# Minibinder variants against a Bacteroidota RNA methyltransferase protein

A loop histidine, flanked by a phenylalanine and a lysine, marked the lysine-rich site studied here. The target was an RNA 2-O ribose methyltransferase substrate binding domain-containing protein from Bacteroidota. However plausible, all structures and binding effects described were computed rather than measured.

Target sequence: MLSKSRVKYIQTLFHKKFRDEEKRFIIEGPKIINEFLLVSPRMIHEIFAKEEWIQSNGNVLHNIHNDKLTAVTDDDLKKISGLPSPNQVLAIIEKQEYIFPEVSGNENILMLDEIQDPGNMGTIIRIADWFGINKIVCSKTCADIYNPKVIQSTMGSILRVKVLYTDLLSWCKNHAFLPVYAATLHGTSIYEIANITPGIILMGNESKGIKPELHSLSTTKITIPRIGEAESLNAAIAAGIILSHITQKTVLR

Starting 84-residue binder: MALTEEEMQELYNAAFELYDKAMDNDGEDEDDLKELKSLFKDFKKLYYKLKRNGVSHEHSDELDFMKKKIQIKIDSVAEYLARQ

The predicted pose of the binder on its target:
Amino acid sequence: MLSKSRVKYIQTLFHKKFRDEEKRFIIEGPKIINEFLLVSPRMIHEIFAKEEWIQSNGNVLHNIHNDKLTAVTDDDLKKISGLPSPNQVLAIIEKQEYIFPEVSGNENILMLDEIQDPGNMGTIIRIADWFGINKIVCSKTCADIYNPKVIQSTMGSILRVKVLYTDLLSWCKNHAFLPVYAATLHGTSIYEIANITPGIILMGNESKGIKPELHSLSTTKITIPRIGEAESLNAAIAAGIILSHITQKTVLR
Amino acid sequence: MALTEEEMQELYNAAFELYDKAMDNDGEDEDDLKELKSLFKDFKKLYYKLKRNGVSHEHSDELDFMKKKIQIKIDSVAEYLARQ
């Protein structure tokens, strides 16, 4: 049974202010935690898990010290979980400091301007990972990648995708050697662009779109052709369609 | 009609203080349960005001978490006292 003070500490990490101060975040569920245990066990500060999960997962739990593993009750999980229904296991993870990697002219970079919905943010990160895009540059107004909903939506892709929060205009100017493909409702059809060279794929706010000053930096405005009457497409769905098309030549080489 | 960002932040901070006080409650007697219910009533007023005025996605998620945890604590304390 967790003490009152331990419960309170874990609960603080559901608030951005305290995640930033502690440099820690929460992950929940067997799938993502098993991936951290296999890939980055040193990031794990502590695991809180039901006894039956512990008994069933001894082979991956060898990757951490026993003092980092705490058995908890269903009532304990109910108090500390951010999920609608607790999912067996929760972990506190240390944020990893890293230098955002240098960008070459041979790779696609995903750039996000004010993606505010945590579900969209996390799903976009997972989509980027799926298509081998491991670098994302975000405006400071985008959802925090350590928001529990974002983490849940990434399904572990946060381990493989590097995210930089910065001033997008300045970043683009410092990387002017890359073409900028701005995703808009009124651009050139992605299906009419036969050979897209690697560059920046820029996506905007779910309702406002891309800021005007960023439009001026675009080399090409691209669009997914609309046939029906829908006013817009979900940002994560649009990212998937655009990235699938743009990366298809990479797979065929 | 529309609240400023500073007014929204002040309301969020007030909601957080009510939540923090609720989580610090000892939950040992009927007076504690009564206090929890009073804090929750005041918290819910701020919660709905913030939601109506378009609180950020980040703060909205944090408010939902706080609301759920206060309710869980109230239920737990009520169950404990009923077994006395």

Every swap was in the binder, and each variant was compared with the template, the best design up to that point.

## p.Phe16Ile, p.Glu62Asp, p.Lys69Arg and p.Lys73Tyr

This four-swap variant was predicted to be strongly destabilizing for binding, and no reliable complex emerged. In the template, binder Phe16 and Glu62 lay against target His15, Lys69 hydrogen-bonded to the target backbone at Lys78, Lys79 and Ser81, and Lys73 sat near the like-charged target Lys4. No single swap could be blamed.

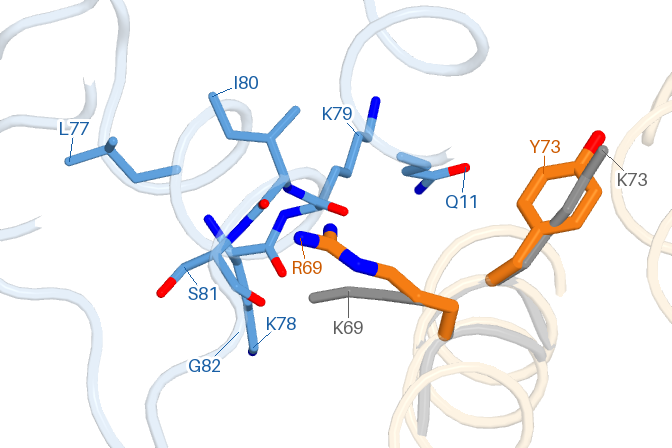
Swaps p.Lys69Arg and p.Lys73Tyr overlaid on the template pose near target Lys78, Lys79 and Ser81, with old side chains gray, new ones orange and target residues blue. The close-ups each come from a single predicted structure, whose polar contacts are dashed; a bond that most other predictions lack is treated as absent in the text.

## p.Tyr12Trp

In the model, p.Tyr12Trp appeared to impair binding severely. Tyr12, in binder helix 1, had hydrogen-bonded to target His15, whereas tryptophan only grazed it. The tyrosine hydroxyl probably supplied a geometry that the larger indole could not reproduce.

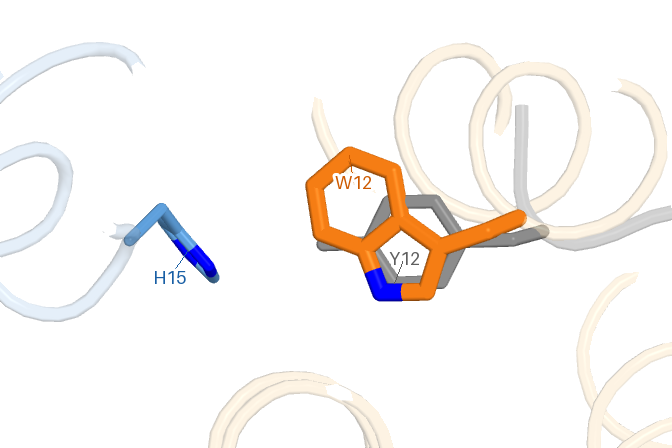
Swap p.Tyr12Trp beside target His15.

## p.Asp20Glu

The p.Asp20Glu variant was predicted to bind less well. Asp20, in helix 1, had formed a salt bridge with target Lys8, but glutamate made no lasting contact. The bridge from binder Asp26 to target Lys4 also disappeared. With charge unchanged, the extra methylene presumably misplaced the carboxylate.

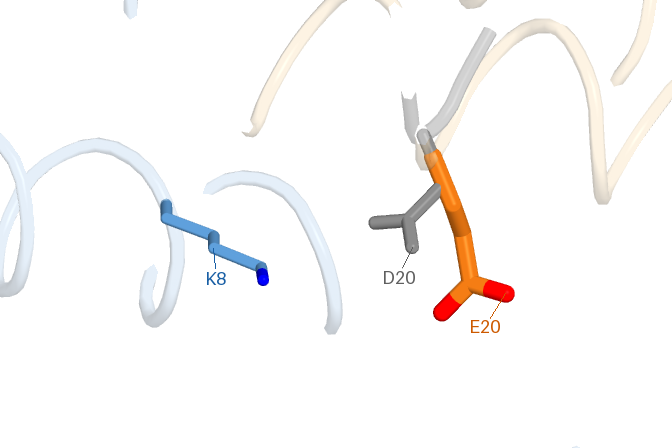
Swap p.Asp20Glu beside target Lys8.

## p.Glu62Arg

For p.Glu62Arg, modelling indicated a probable large impairment, with no dependable pose. Glu62, in helix 3, had rested on target His15 and hydrogen-bonded to the backbone of target Lys16. Arginine likely could not replace this hydrogen-bond acceptor, and it brought positive charge to an already basic patch.

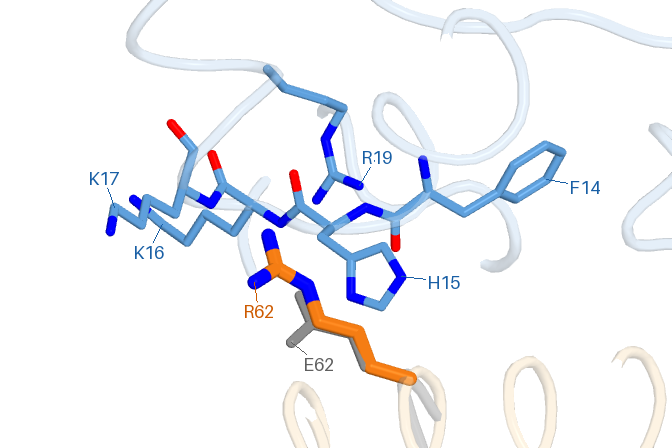
Swap p.Glu62Arg overlaid on the template pose near target His15, Lys16, Lys17 and Arg19.

## p.Ala14Glu, p.Leu18Ala, p.Lys21Glu and p.Met23Gln

The predicted binding call for these helix 1 swaps was a gain, and all four entered the template. Binder Met23 had only brushed target Lys4 and Gln11, while Gln23 hydrogen-bonded to Gln11. Binder positions 14, 18 and 21 made no persistent target contact before or after. The new bond may have helped, as may the added negative charge, but neither was tested alone.

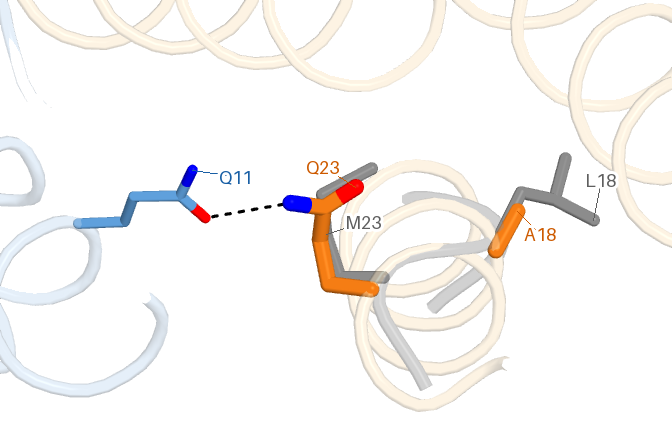
Swaps p.Met23Gln and p.Leu18Ala with target Gln11.

## p.Glu62Trp

Per the model, p.Glu62Trp probably lowered affinity. Tryptophan lay against target Phe14 and His15 but lacked the bond to the Lys16 backbone. Elsewhere, binder His57 gained contact with target Asp117, and binder Met66 lost contact with His15. As with arginine, the result suggested that a well-placed acceptor mattered more here than bulk.

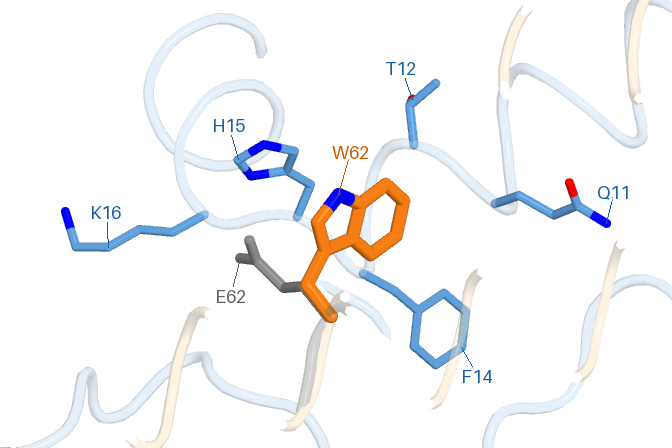
Swap p.Glu62Trp beside target Phe14, His15 and Lys16.

## p.Ile72Tyr

The p.Ile72Tyr variant was computed to be stabilizing for binding and became the template. Ile72, in helix 3, had scarcely reached target Lys78. Tyrosine lay against target Lys78 and Lys79 and hydrogen-bonded to Asp75. It plausibly suited this patch by offering a ring to the lysines' hydrocarbon stems and a hydroxyl to the acid.

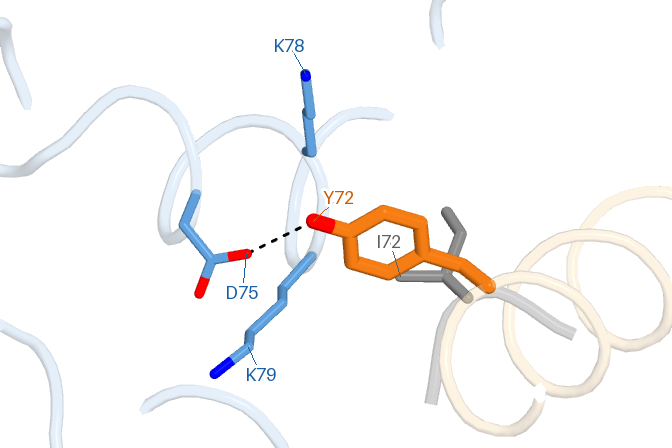
Swap p.Ile72Tyr beside target Asp75, Lys78 and Lys79.

## p.Tyr12Gln, p.Phe16Tyr, p.Asp61Gly and p.Phe65Met

Together, these swaps appeared to weaken modelled binding greatly, leaving the pose uncertain. Binder Tyr12 and Phe16 had both engaged target His15, with Phe16 also meeting Phe18. Binder Asp61 had bonded to target Asn147 and Lys149, and Phe65 had covered target Gln11, Phe14 and Gly82. Glycine removed a carboxylate and may have loosened helix 3, although the individual effects were inseparable.

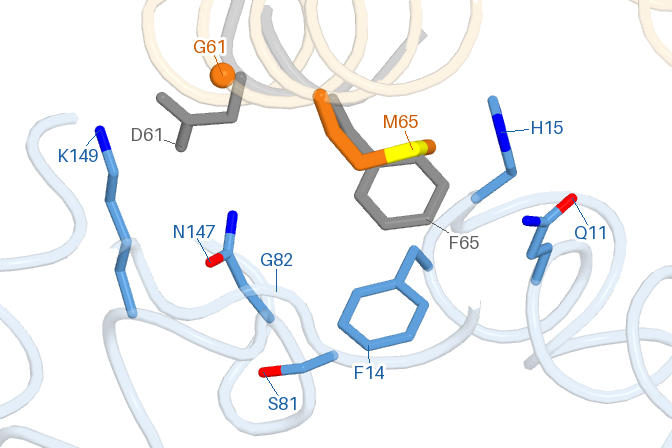
Swaps p.Phe65Met and p.Asp61Gly overlaid on the template pose near target Phe14, Gly82, Asn147 and Lys149.

## p.Gln23Phe, p.Asp24Asn, p.Glu58Arg and p.Lys69Glu

This combination was expected to bind far worse and could not be placed reliably. It altered the binder partners of target Gln11 (Gln23), Lys8 (Asp24), Arg19 and Asn147 (Glu58), and the Lys78 and Ser81 backbone (Lys69). Two salt bridges lost their acids, and glutamate could not donate to backbone carbonyls as lysine can. Any of these changes might have contributed.

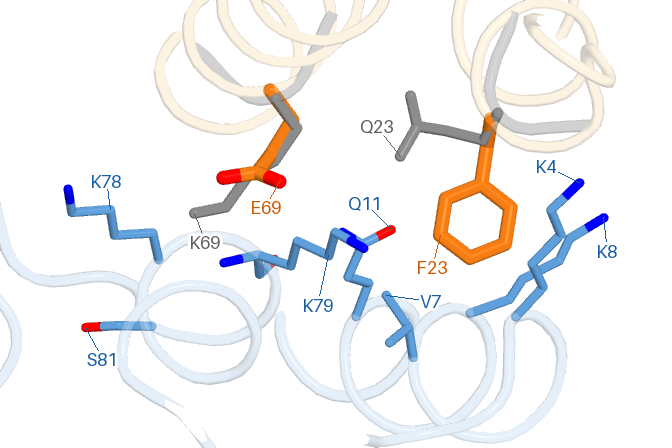
Swaps p.Lys69Glu and p.Gln23Phe overlaid on the template pose near target Gln11, Lys78, Lys79 and Ser81.

## p.Glu58Lys, p.Asp61Gly, p.Lys69Arg and p.Tyr72Met

For these helix 3 swaps, the prediction was a probable severe impairment, without a trustworthy pose. They removed the acids paired with target Arg19 and Lys149 and the hydroxyl bonded to target Asp75, and reshaped the binder's contact with the Lys78 and Ser81 backbone. Binder Glu58 had sat near the like-charged target Asp144, but any relief from reversing its charge was evidently outweighed.

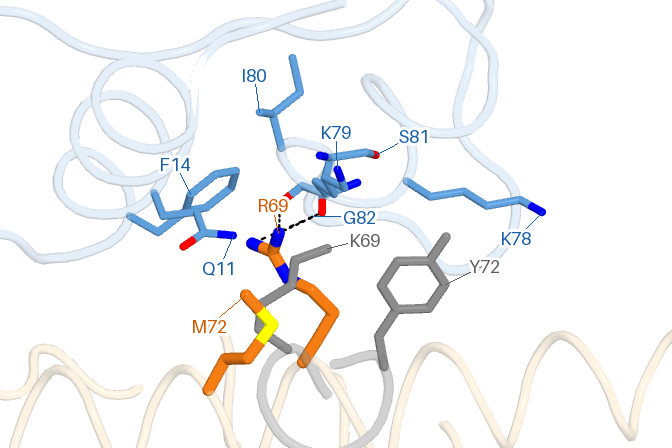
Swaps p.Lys69Arg and p.Tyr72Met near target Lys78, Lys79 and Ser81.

## p.His57Arg

The computed binding call for p.His57Arg was essentially no change, and the template kept histidine. His57, in helix 3, had contacted target Gln116 and Pro118. Arginine retained Gln116 and formed a salt bridge with target Asp117 but left Pro118. The new ion pair may have just offset the lost ring packing.

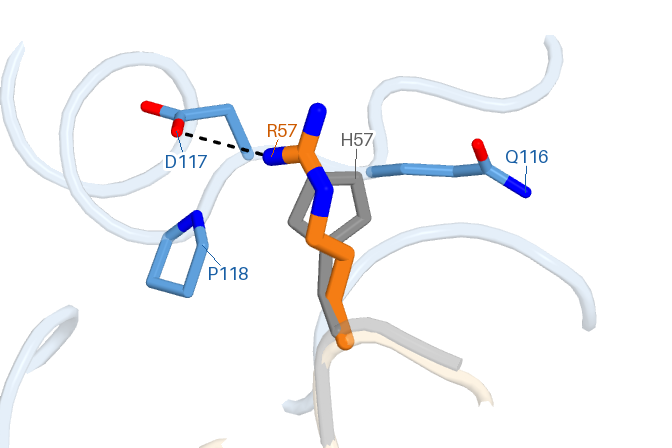
Swap p.His57Arg beside target Gln116, Asp117 and Pro118.

## p.Tyr19Arg, p.Asp61Asn, p.Glu62Pro and p.Phe65Trp

According to the model, these swaps probably lowered affinity sharply, and no convincing complex formed. Binder Tyr19 had hydrogen-bonded to target Gln11. Asn61 lacked the charge to pair with target Lys149, Pro62 risked distorting helix 3, and Trp65 may have crowded target Phe14 and Gly82. Which mattered most remained unresolved.

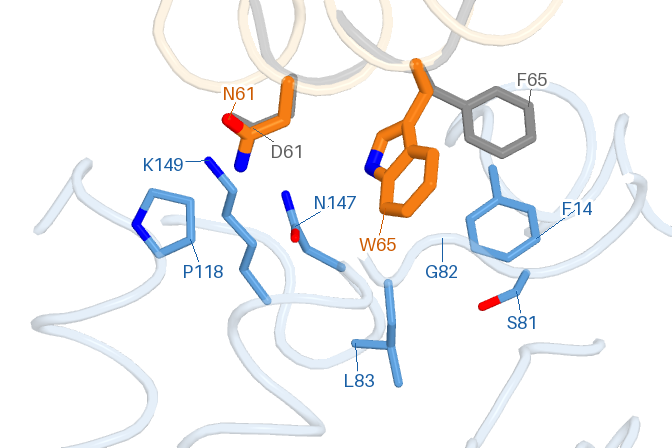
Swaps p.Phe65Trp and p.Asp61Asn overlaid on the template pose near target Phe14, Gly82, Asn147 and Lys149.

## p.Asp24Tyr

The p.Asp24Tyr variant was predicted to be highly destabilizing for binding, and its pose was undetermined. Asp24, at the end of helix 1, had formed a salt bridge with target Lys8. A bulky neutral ring presumably forfeited this pairing and may have fitted poorly.

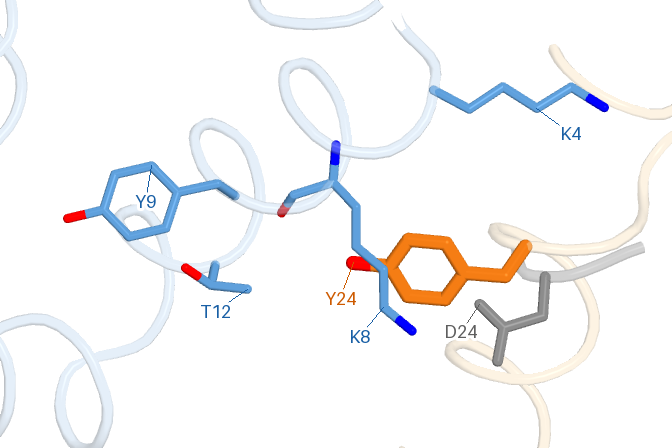
Swap p.Asp24Tyr overlaid on the template pose near target Lys4, Lys8, Tyr9 and Thr12.

## p.His57Tyr

In the prediction, p.His57Tyr appeared to improve binding, and it was carried forward. Histidine had contacted target Gln116 and Pro118, whereas tyrosine spanned Gln116, Asp117 and Pro118. The larger ring likely covered this loop edge more fully while preserving the proline contact that arginine had lost.

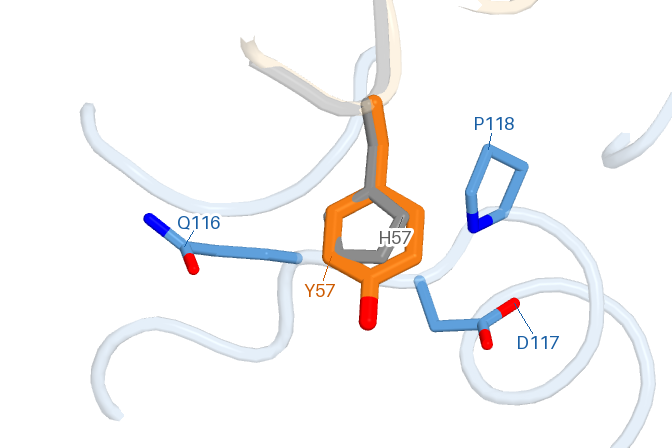
Swap p.His57Tyr beside target Gln116, Asp117 and Pro118.

## p.Tyr57Asn

The p.Tyr57Asn variant was expected to bind worse, so tyrosine stayed. Asparagine hydrogen-bonded to the backbone of target Gln116 but gave up the packing across Gln116, Asp117 and Pro118. One polar bond apparently did not compensate for the lost surface.

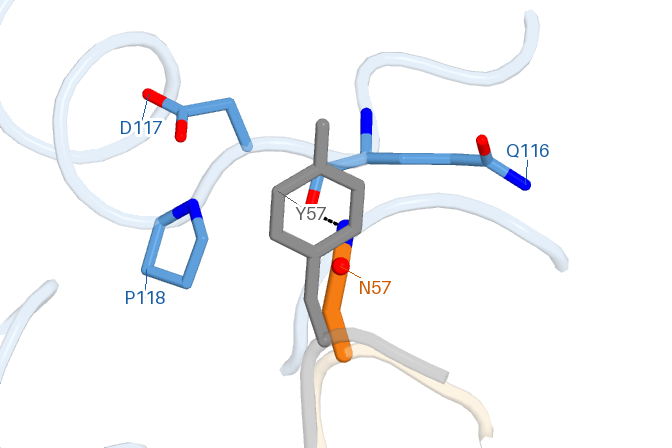
Swap p.Tyr57Asn beside target Gln116, Asp117 and Pro118.

## The resulting design and the target's preferences

The best design carried p.Ala14Glu, p.Leu18Ala, p.Lys21Glu, p.Met23Gln, p.His57Tyr and p.Ile72Tyr. It was predicted to bind far better than the starting binder, through a confidently modelled interface.

Final binder: MALTEEEMQELYNEAFEAYDEAQDNDGEDEDDLKELKSLFKDFKKLYYKLKRNGVSYEHSDELDFMKKKIQYKIDSVAEYLARQ

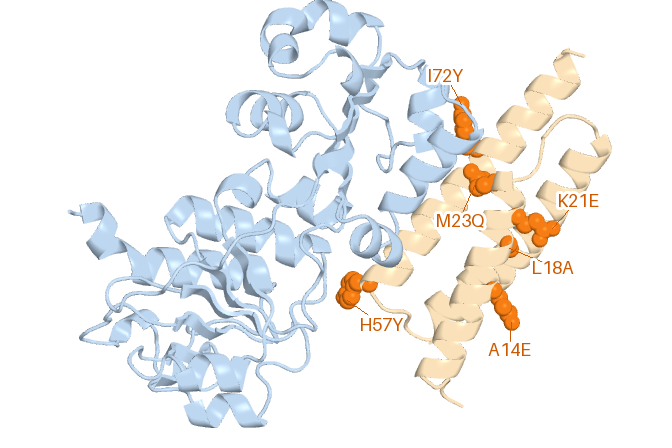
The final complex, with the target pale blue, the binder pale orange and side chains that differ from the start as orange spheres.

The predictions favored precisely placed polar groups on the binder: Tyr12 for target His15, Glu62 for the target Lys16 backbone, and Asp20 and Asp24 for target Lys8. They also favored tyrosines at binder positions 57 and 72, covering target Gln116 to Pro118 and target Asp75, Lys78 and Lys79, respectively.

Other contacts were never varied alone, so their support was weaker. These included binder Phe16 and Phe65 on the surface around target Phe14 and His15, and binder Tyr19 and Gln23 bonding to target Gln11. Binder Glu58 and Asp61 paired with target Arg19 and Lys149, and binder Lys69 bonded to the backbone of target Lys78 and Ser81.

The predictions disfavored removing or reversing the acids facing basic target residues, lengthening Asp20, replacing Tyr12 or Glu62 with tryptophan, and trading the ring at position 57 for a small polar side chain.